Designing a minibinder against a Burkholderiales GTP-binding protein

This site poses a problem of mixed chemistry. On a mostly helical surface, acidic and basic side chains lie among histidines, threonines and scattered hydrophobic groups. A binder has to cover the nonpolar patches while finding partners for the polar groups it shields from water.

The target is a GTP-binding protein from Burkholderiales, or possibly one domain of it: MTLDHHPLAKDFPELKDKIHTLKTSDAHFARLEREYEDLDKAIVRLETGIEHSSAADFESKKLRRVALKDELYALLKA

The starting design is a helical minibinder of 90 residues: SELRKLKIEVIEKVIEALKYLLENKPDIDAVDNAYDALFRIAALDLDFDDLYDELSEASDDYVGGKISEKAFKKEVEKILKAVEEKYAQQ

Every structure and binding effect described here comes from computation, not measurement. Each variant is built on the baseline, the best design so far, and compared with it. Mutations are always in the binder, and target residues are identified as such.

1. What does Val63→Ile do on the third helix? Prediction: the modelled interaction is essentially unchanged. Both side chains rest against target His20, and the extra carbon finds no new partner. The baseline keeps valine.

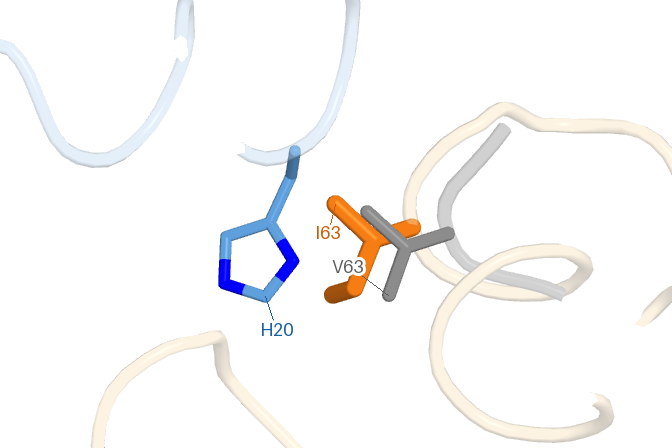
Val63→Ile beside target His20, with the old side chain in gray, the new one in orange and target residues in blue. These views use one predicted model apiece and draw its polar contacts as dashes; only those that persist from model to model count as bonds in the text.

2. What about Gly64→Val, one position along? Prediction: the modelled interaction gets much stronger. Glycine only grazes target Thr24, whereas valine lies against both that residue and target His20, probably filling an empty space. Elsewhere, binder Ile28 reaches target His20, and binder Tyr52 and Ser56 hydrogen-bond to target Glu37 and Lys23, respectively. Target Arg45 loses its links to binder Asp49 and the Ala42 backbone. Val64 joins the baseline.

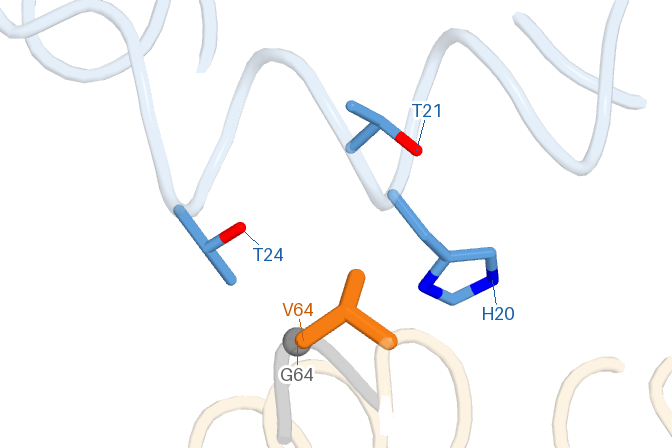
Gly64→Val with target His20, Thr21 and Thr24.

3. How does Leu3→Gln/Leu46→Gln fare? Prediction: it comes out behind. Binder Leu3, on the first helix, gives up target Ile50 and as glutamine just brushes target Met1. On the third helix, Gln46 keeps little of leucine's contact with target Arg45. Lost nonpolar packing probably outweighs the salt bridges gained elsewhere, although neither mutation is tested alone. Both leucines stay.

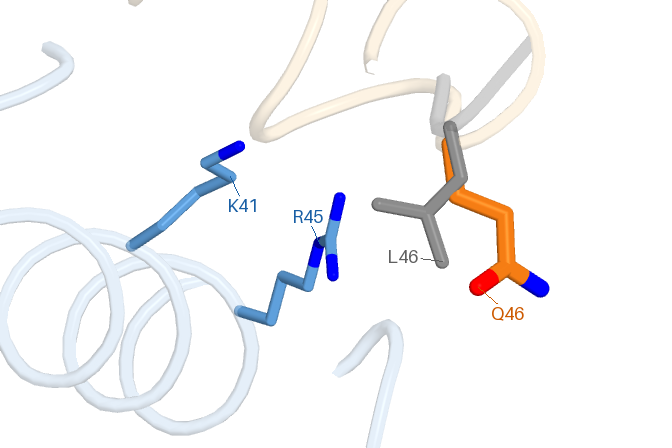
Leu46→Gln with target Lys41 and Arg45.

4. What follows from Leu6→Tyr on the first helix? Prediction: binding weakens sharply. Leucine touches target Leu3, and tyrosine adds target Met1, while binder Tyr35 slips away from target His5. These contacts do not explain so large a drop, though the bulky ring may fit poorly here. Leu6 is retained.

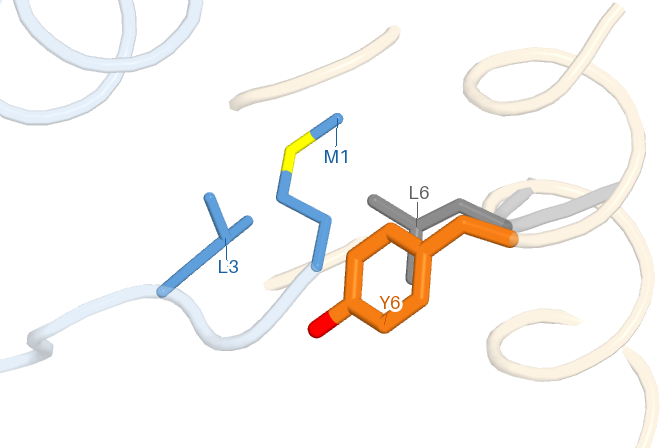
Leu6→Tyr with target Met1 and Leu3.

5. What is the effect of Asn33→Lys/Arg40→Lys on the second helix? Prediction: the modelled interaction gets stronger. Position 33 has no lasting target contact in either form, and Lys40 lies against target Leu3 as arginine does. Binder Asp32 gains a salt bridge to target Lys16, and binder Phe39 reaches target Glu37. The benefit may be indirect and cannot be assigned to either lysine. Both are carried forward.

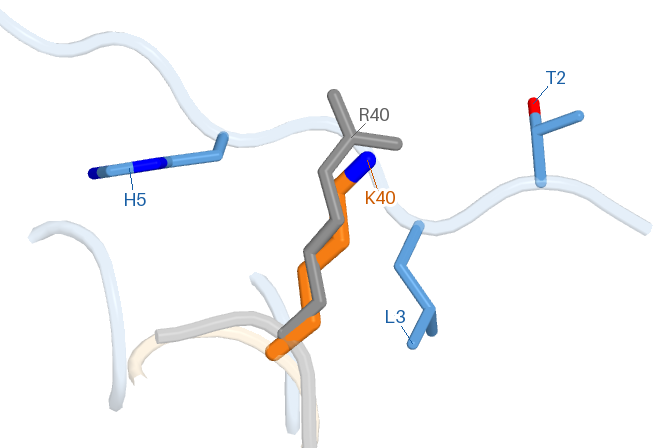
Arg40→Lys with target Thr2, Leu3 and His5.

6. How does Ile28→Leu/Asp32→Glu compare, on the same helix? Prediction: it is expected to weaken binding. Ile28 spans target Lys16, Asp17 and His20, but leucine reaches only Lys16. Glu32 keeps the salt bridge to that lysine yet loses aspartate's hydrogen bond to target His20. Binder Tyr35 and Asp36 also lose hydrogen bonds, to target Glu37 and His5. Together, these conservative swaps seem to upset a close polar fit, and the baseline stands.

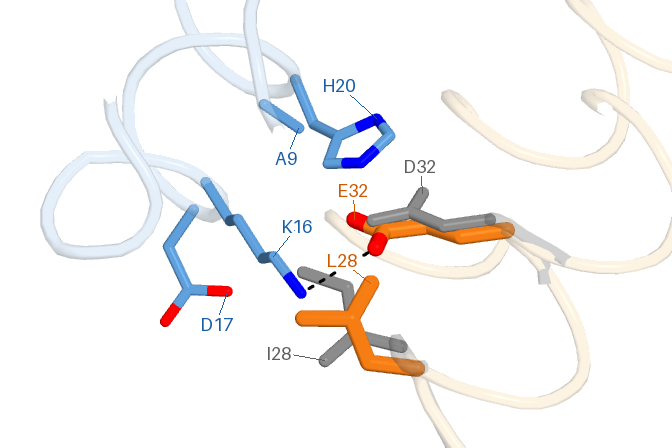
Ile28→Leu/Asp32→Glu with target Ala9, Lys16, Asp17 and His20.

7. What happens with Lys40→Ser? Prediction: the variant falls far behind. Lysine's long carbon chain lies along target Leu3, which serine can hardly reach. Binder Tyr35 also loses target His5, and binder Phe39 loses target Val44. Serine is probably too short to cover this patch, so Lys40 remains.

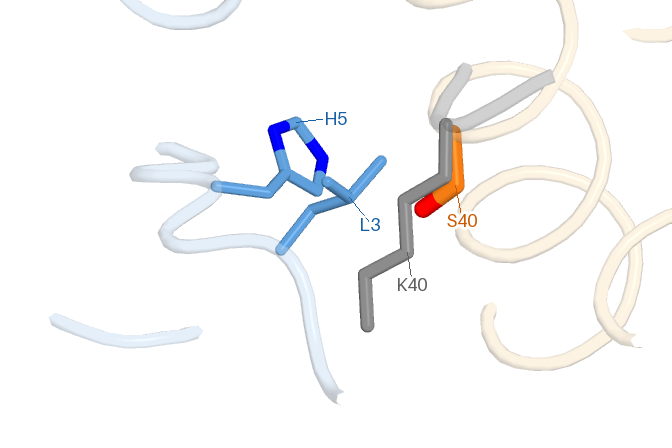
Lys40→Ser with target Leu3 and His5.

8. What does Ala58→Leu do on the third helix? Prediction: it strengthens modelled binding. Neither residue makes steady contact with the target, and the salt bridge from binder Asp32 to target Lys16 disappears. The contacts therefore offer no explanation, though better packing within the binder is one possibility. Leu58 enters the baseline.

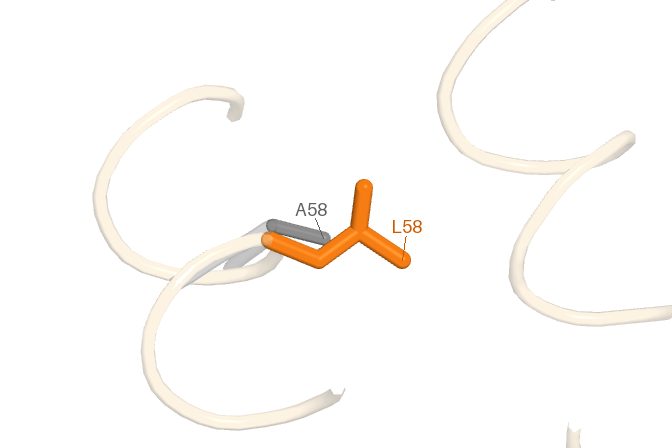
Ala58→Leu, with no target residue close enough to be drawn.

9. Where does Tyr52→Lys/Asp61→Phe lead? Prediction: this pair on the third helix comes out ahead. Lys52 abandons tyrosine's hydrogen bond to target Glu37 and finds no regular partner. Phe61 settles against target Thr24, which aspartate only skims, and binder Leu46 gains contact with target Lys41. Covering the threonine's methyl group may repay the lost bond, but the mutations are not tested separately. Both are kept.

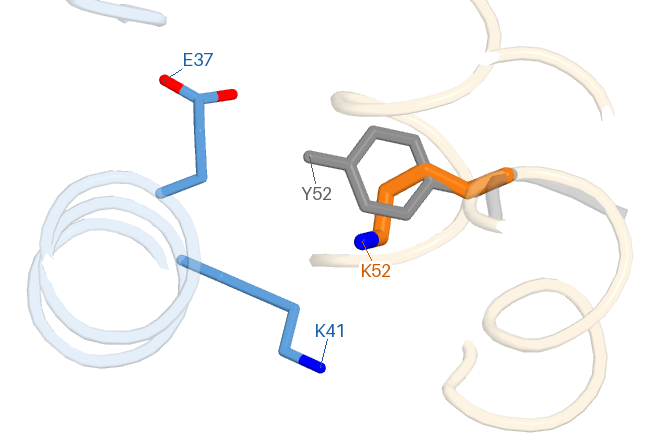
Tyr52→Lys with target Glu37 and Lys41.

10. What comes of Asp49→Tyr, earlier in that helix? Prediction: the modelled interaction gets weaker. Aspartate forms a salt bridge with target Lys41, while tyrosine leans on that lysine and hydrogen-bonds to target Asp38. Binder Lys52 also ends up near target Arg34, a like charge. The new contacts, including some from binder Ala43 and Leu44, apparently cannot offset the poorer electrostatics. Asp49 stays.

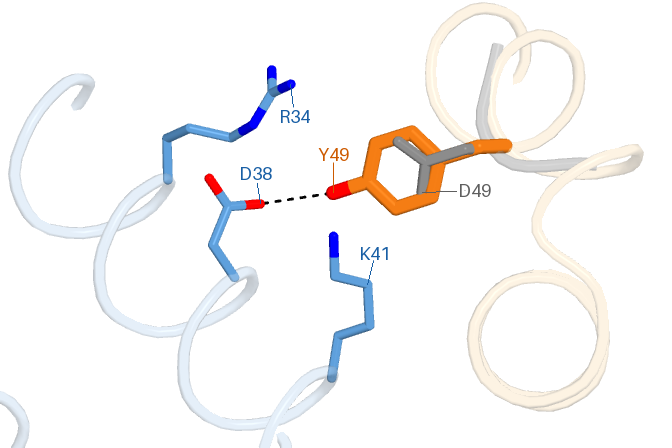
Asp49→Tyr with target Arg34, Asp38 and Lys41.

11. How does Ala43→Gln perform, late in the second helix? Prediction: it lands far behind, and the binder can no longer be placed reliably on the target. Alanine nestles against target Val44 while its backbone hydrogen-bonds to target Arg45. So close an approach probably leaves no room for glutamine, although the variant's own contacts are unknown. Ala43 is retained.

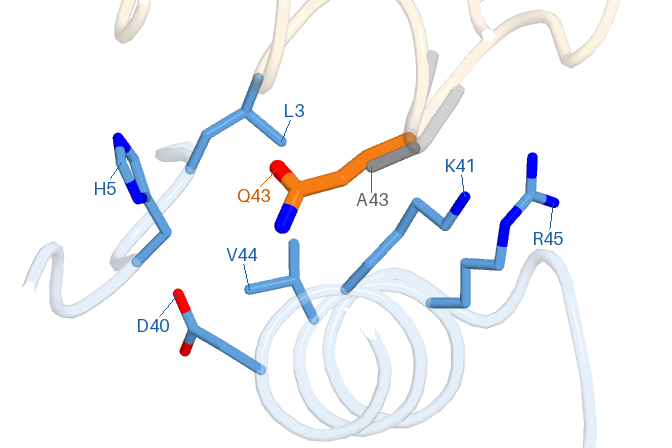
Ala43→Gln with target Leu3, His5, Asp40, Lys41, Val44 and Arg45.

12. What results from Asp36→Asn/Val63→His? Prediction: binding weakens. On the second helix, Asn36 preserves the hydrogen bond to target His5, and His63 still meets target His20. The losses appear nearby, as binder Asp32, Phe61 and Val64 part from target His20, Thr24 and Thr21, respectively, though Asp32 regains target Lys16. Histidine may disturb this cluster in a way that isoleucine does not, but the charge removed at position 36 could also matter. Neither mutation is adopted.

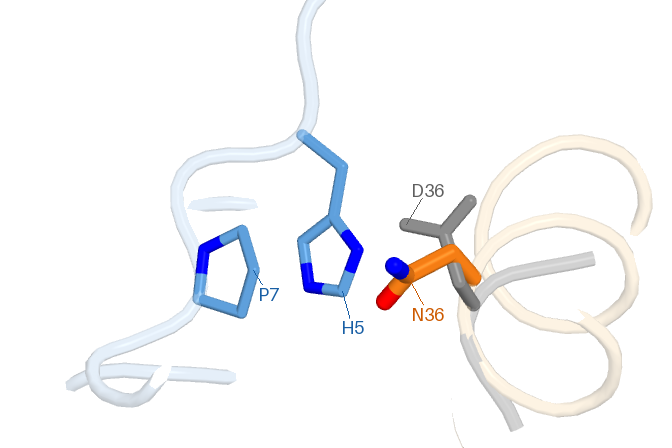
Asp36→Asn with target His5 and Pro7.

13. What does Asp60→Gln change on the third helix? Prediction: the modelled interaction becomes much weaker. Glutamine still hydrogen-bonds to target His20 and touches target Lys23, but it loses the salt bridge to that lysine and the contact with target Thr24. Binder Ser56 also releases target Lys23, and binder Val64 leaves target Thr21. A short, negatively charged side chain seems to organize this region, and Asp60 remains.

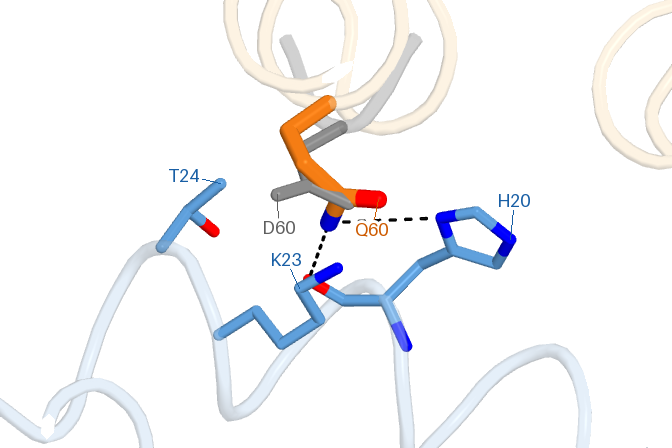
Asp60→Gln with target His20, Lys23 and Thr24.

14. How does Tyr35→Leu/Val64→Ala turn out? Prediction: it comes out far behind, with no trustworthy binding arrangement. In the baseline, Tyr35 on the second helix lies against target His5 and hydrogen-bonds to target Glu37, while Val64 covers target His20, Thr21 and Thr24. Leucine lacks the hydroxyl, and alanine is a step back toward glycine. Either change could be responsible, and both are discarded.

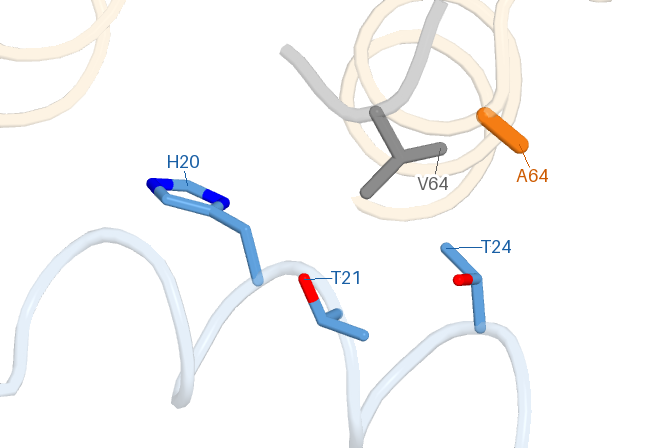
Val64→Ala with target His20, Thr21 and Thr24, the variant being laid onto the earlier design's pose.

15. What is the outcome of Phe39→Gly on the second helix? Prediction: it greatly weakens binding. The ring sits among target His5, Glu37, Asp40 and Lys41, whereas glycine retains just a faint touch on His5. Binder Tyr35 and Val64 lose some packing too. Removing the ring probably leaves a hollow, and glycine may also loosen the helix. The baseline keeps Phe39.

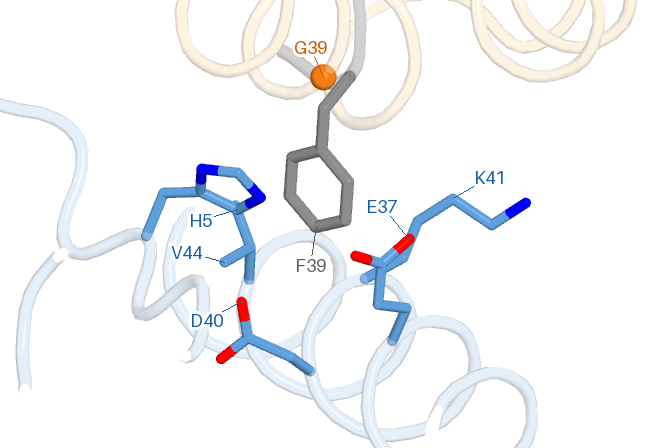
Phe39→Gly with target His5, Glu37, Asp40, Lys41 and Val44.

16. What does Lys40→Leu do? Prediction: modelled binding stays about level. Leucine meets target Leu3 and His5, as lysine does, and adds target Asp4. Binder Leu44 gains target Thr48, while binder Tyr35 loses target His5. Taken with the serine variant, this suggests that nonpolar reach matters more here than positive charge. The baseline is unchanged.

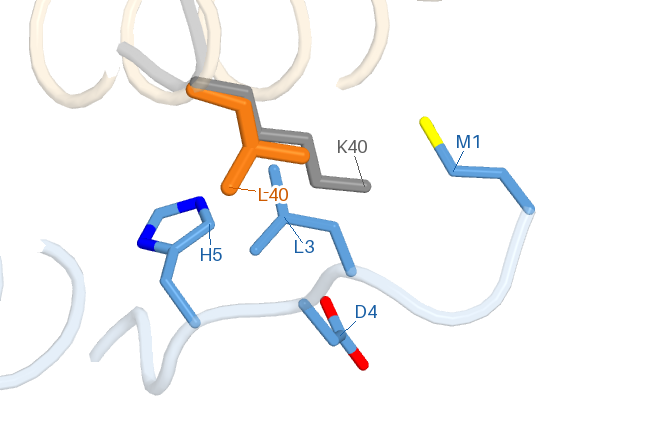
Lys40→Leu with target Met1, Leu3, Asp4 and His5.

The best design overall is variant 9, which carries Asn33→Lys/Arg40→Lys/Tyr52→Lys/Ala58→Leu/Asp61→Phe/Gly64→Val. It is predicted to bind much more strongly than the starting design, with a confidently modelled interface.

Its sequence is: SELRKLKIEVIEKVIEALKYLLENKPDIDAVDKAYDALFKIAALDLDFDDLKDELSELSDFYVVGKISEKAFKKEVEKILKAVEEKYAQQ

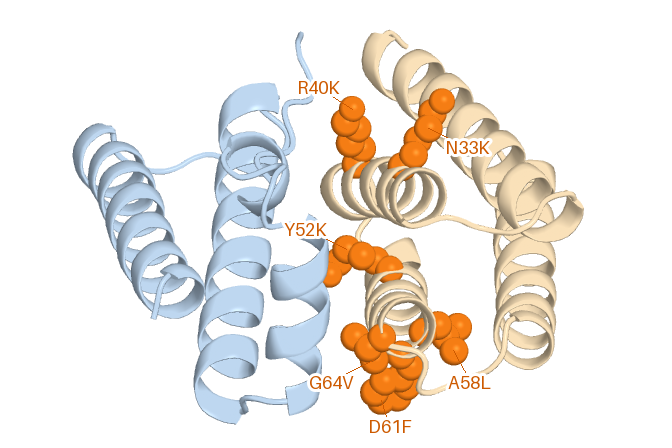
The whole final complex, with the target in pale blue, the binder in pale orange and side chains that differ from the start as orange spheres.

What does this target want from a binder? The predictions favor an interface carried by the binder's second and third helices, with nonpolar side chains sized to the available space. That means an aromatic ring at 39, small alanine at 43, and enough carbon at 40, from lysine or leucine, to cover target Leu3. Around target His20, Thr21 and Thr24, they favor valine at 64 and valine or isoleucine at 63. Among charged positions, they favor Asp60 opposite target Lys23 and Asp49 opposite target Lys41. Leu58 also helps in the prediction, without steady target contact.

Support for binder Leu3, Ile28, Asp32, Tyr35, Asp36, Leu46, Phe61 and the lysines at 33 and 52 is less certain, because it comes only from paired mutations. The predictions argue against stripping the side chain at 39, shortening 40 to serine, putting tyrosine at 6 or glutamine at 43, and trading the salt bridges at 49 and 60 for neutral contacts.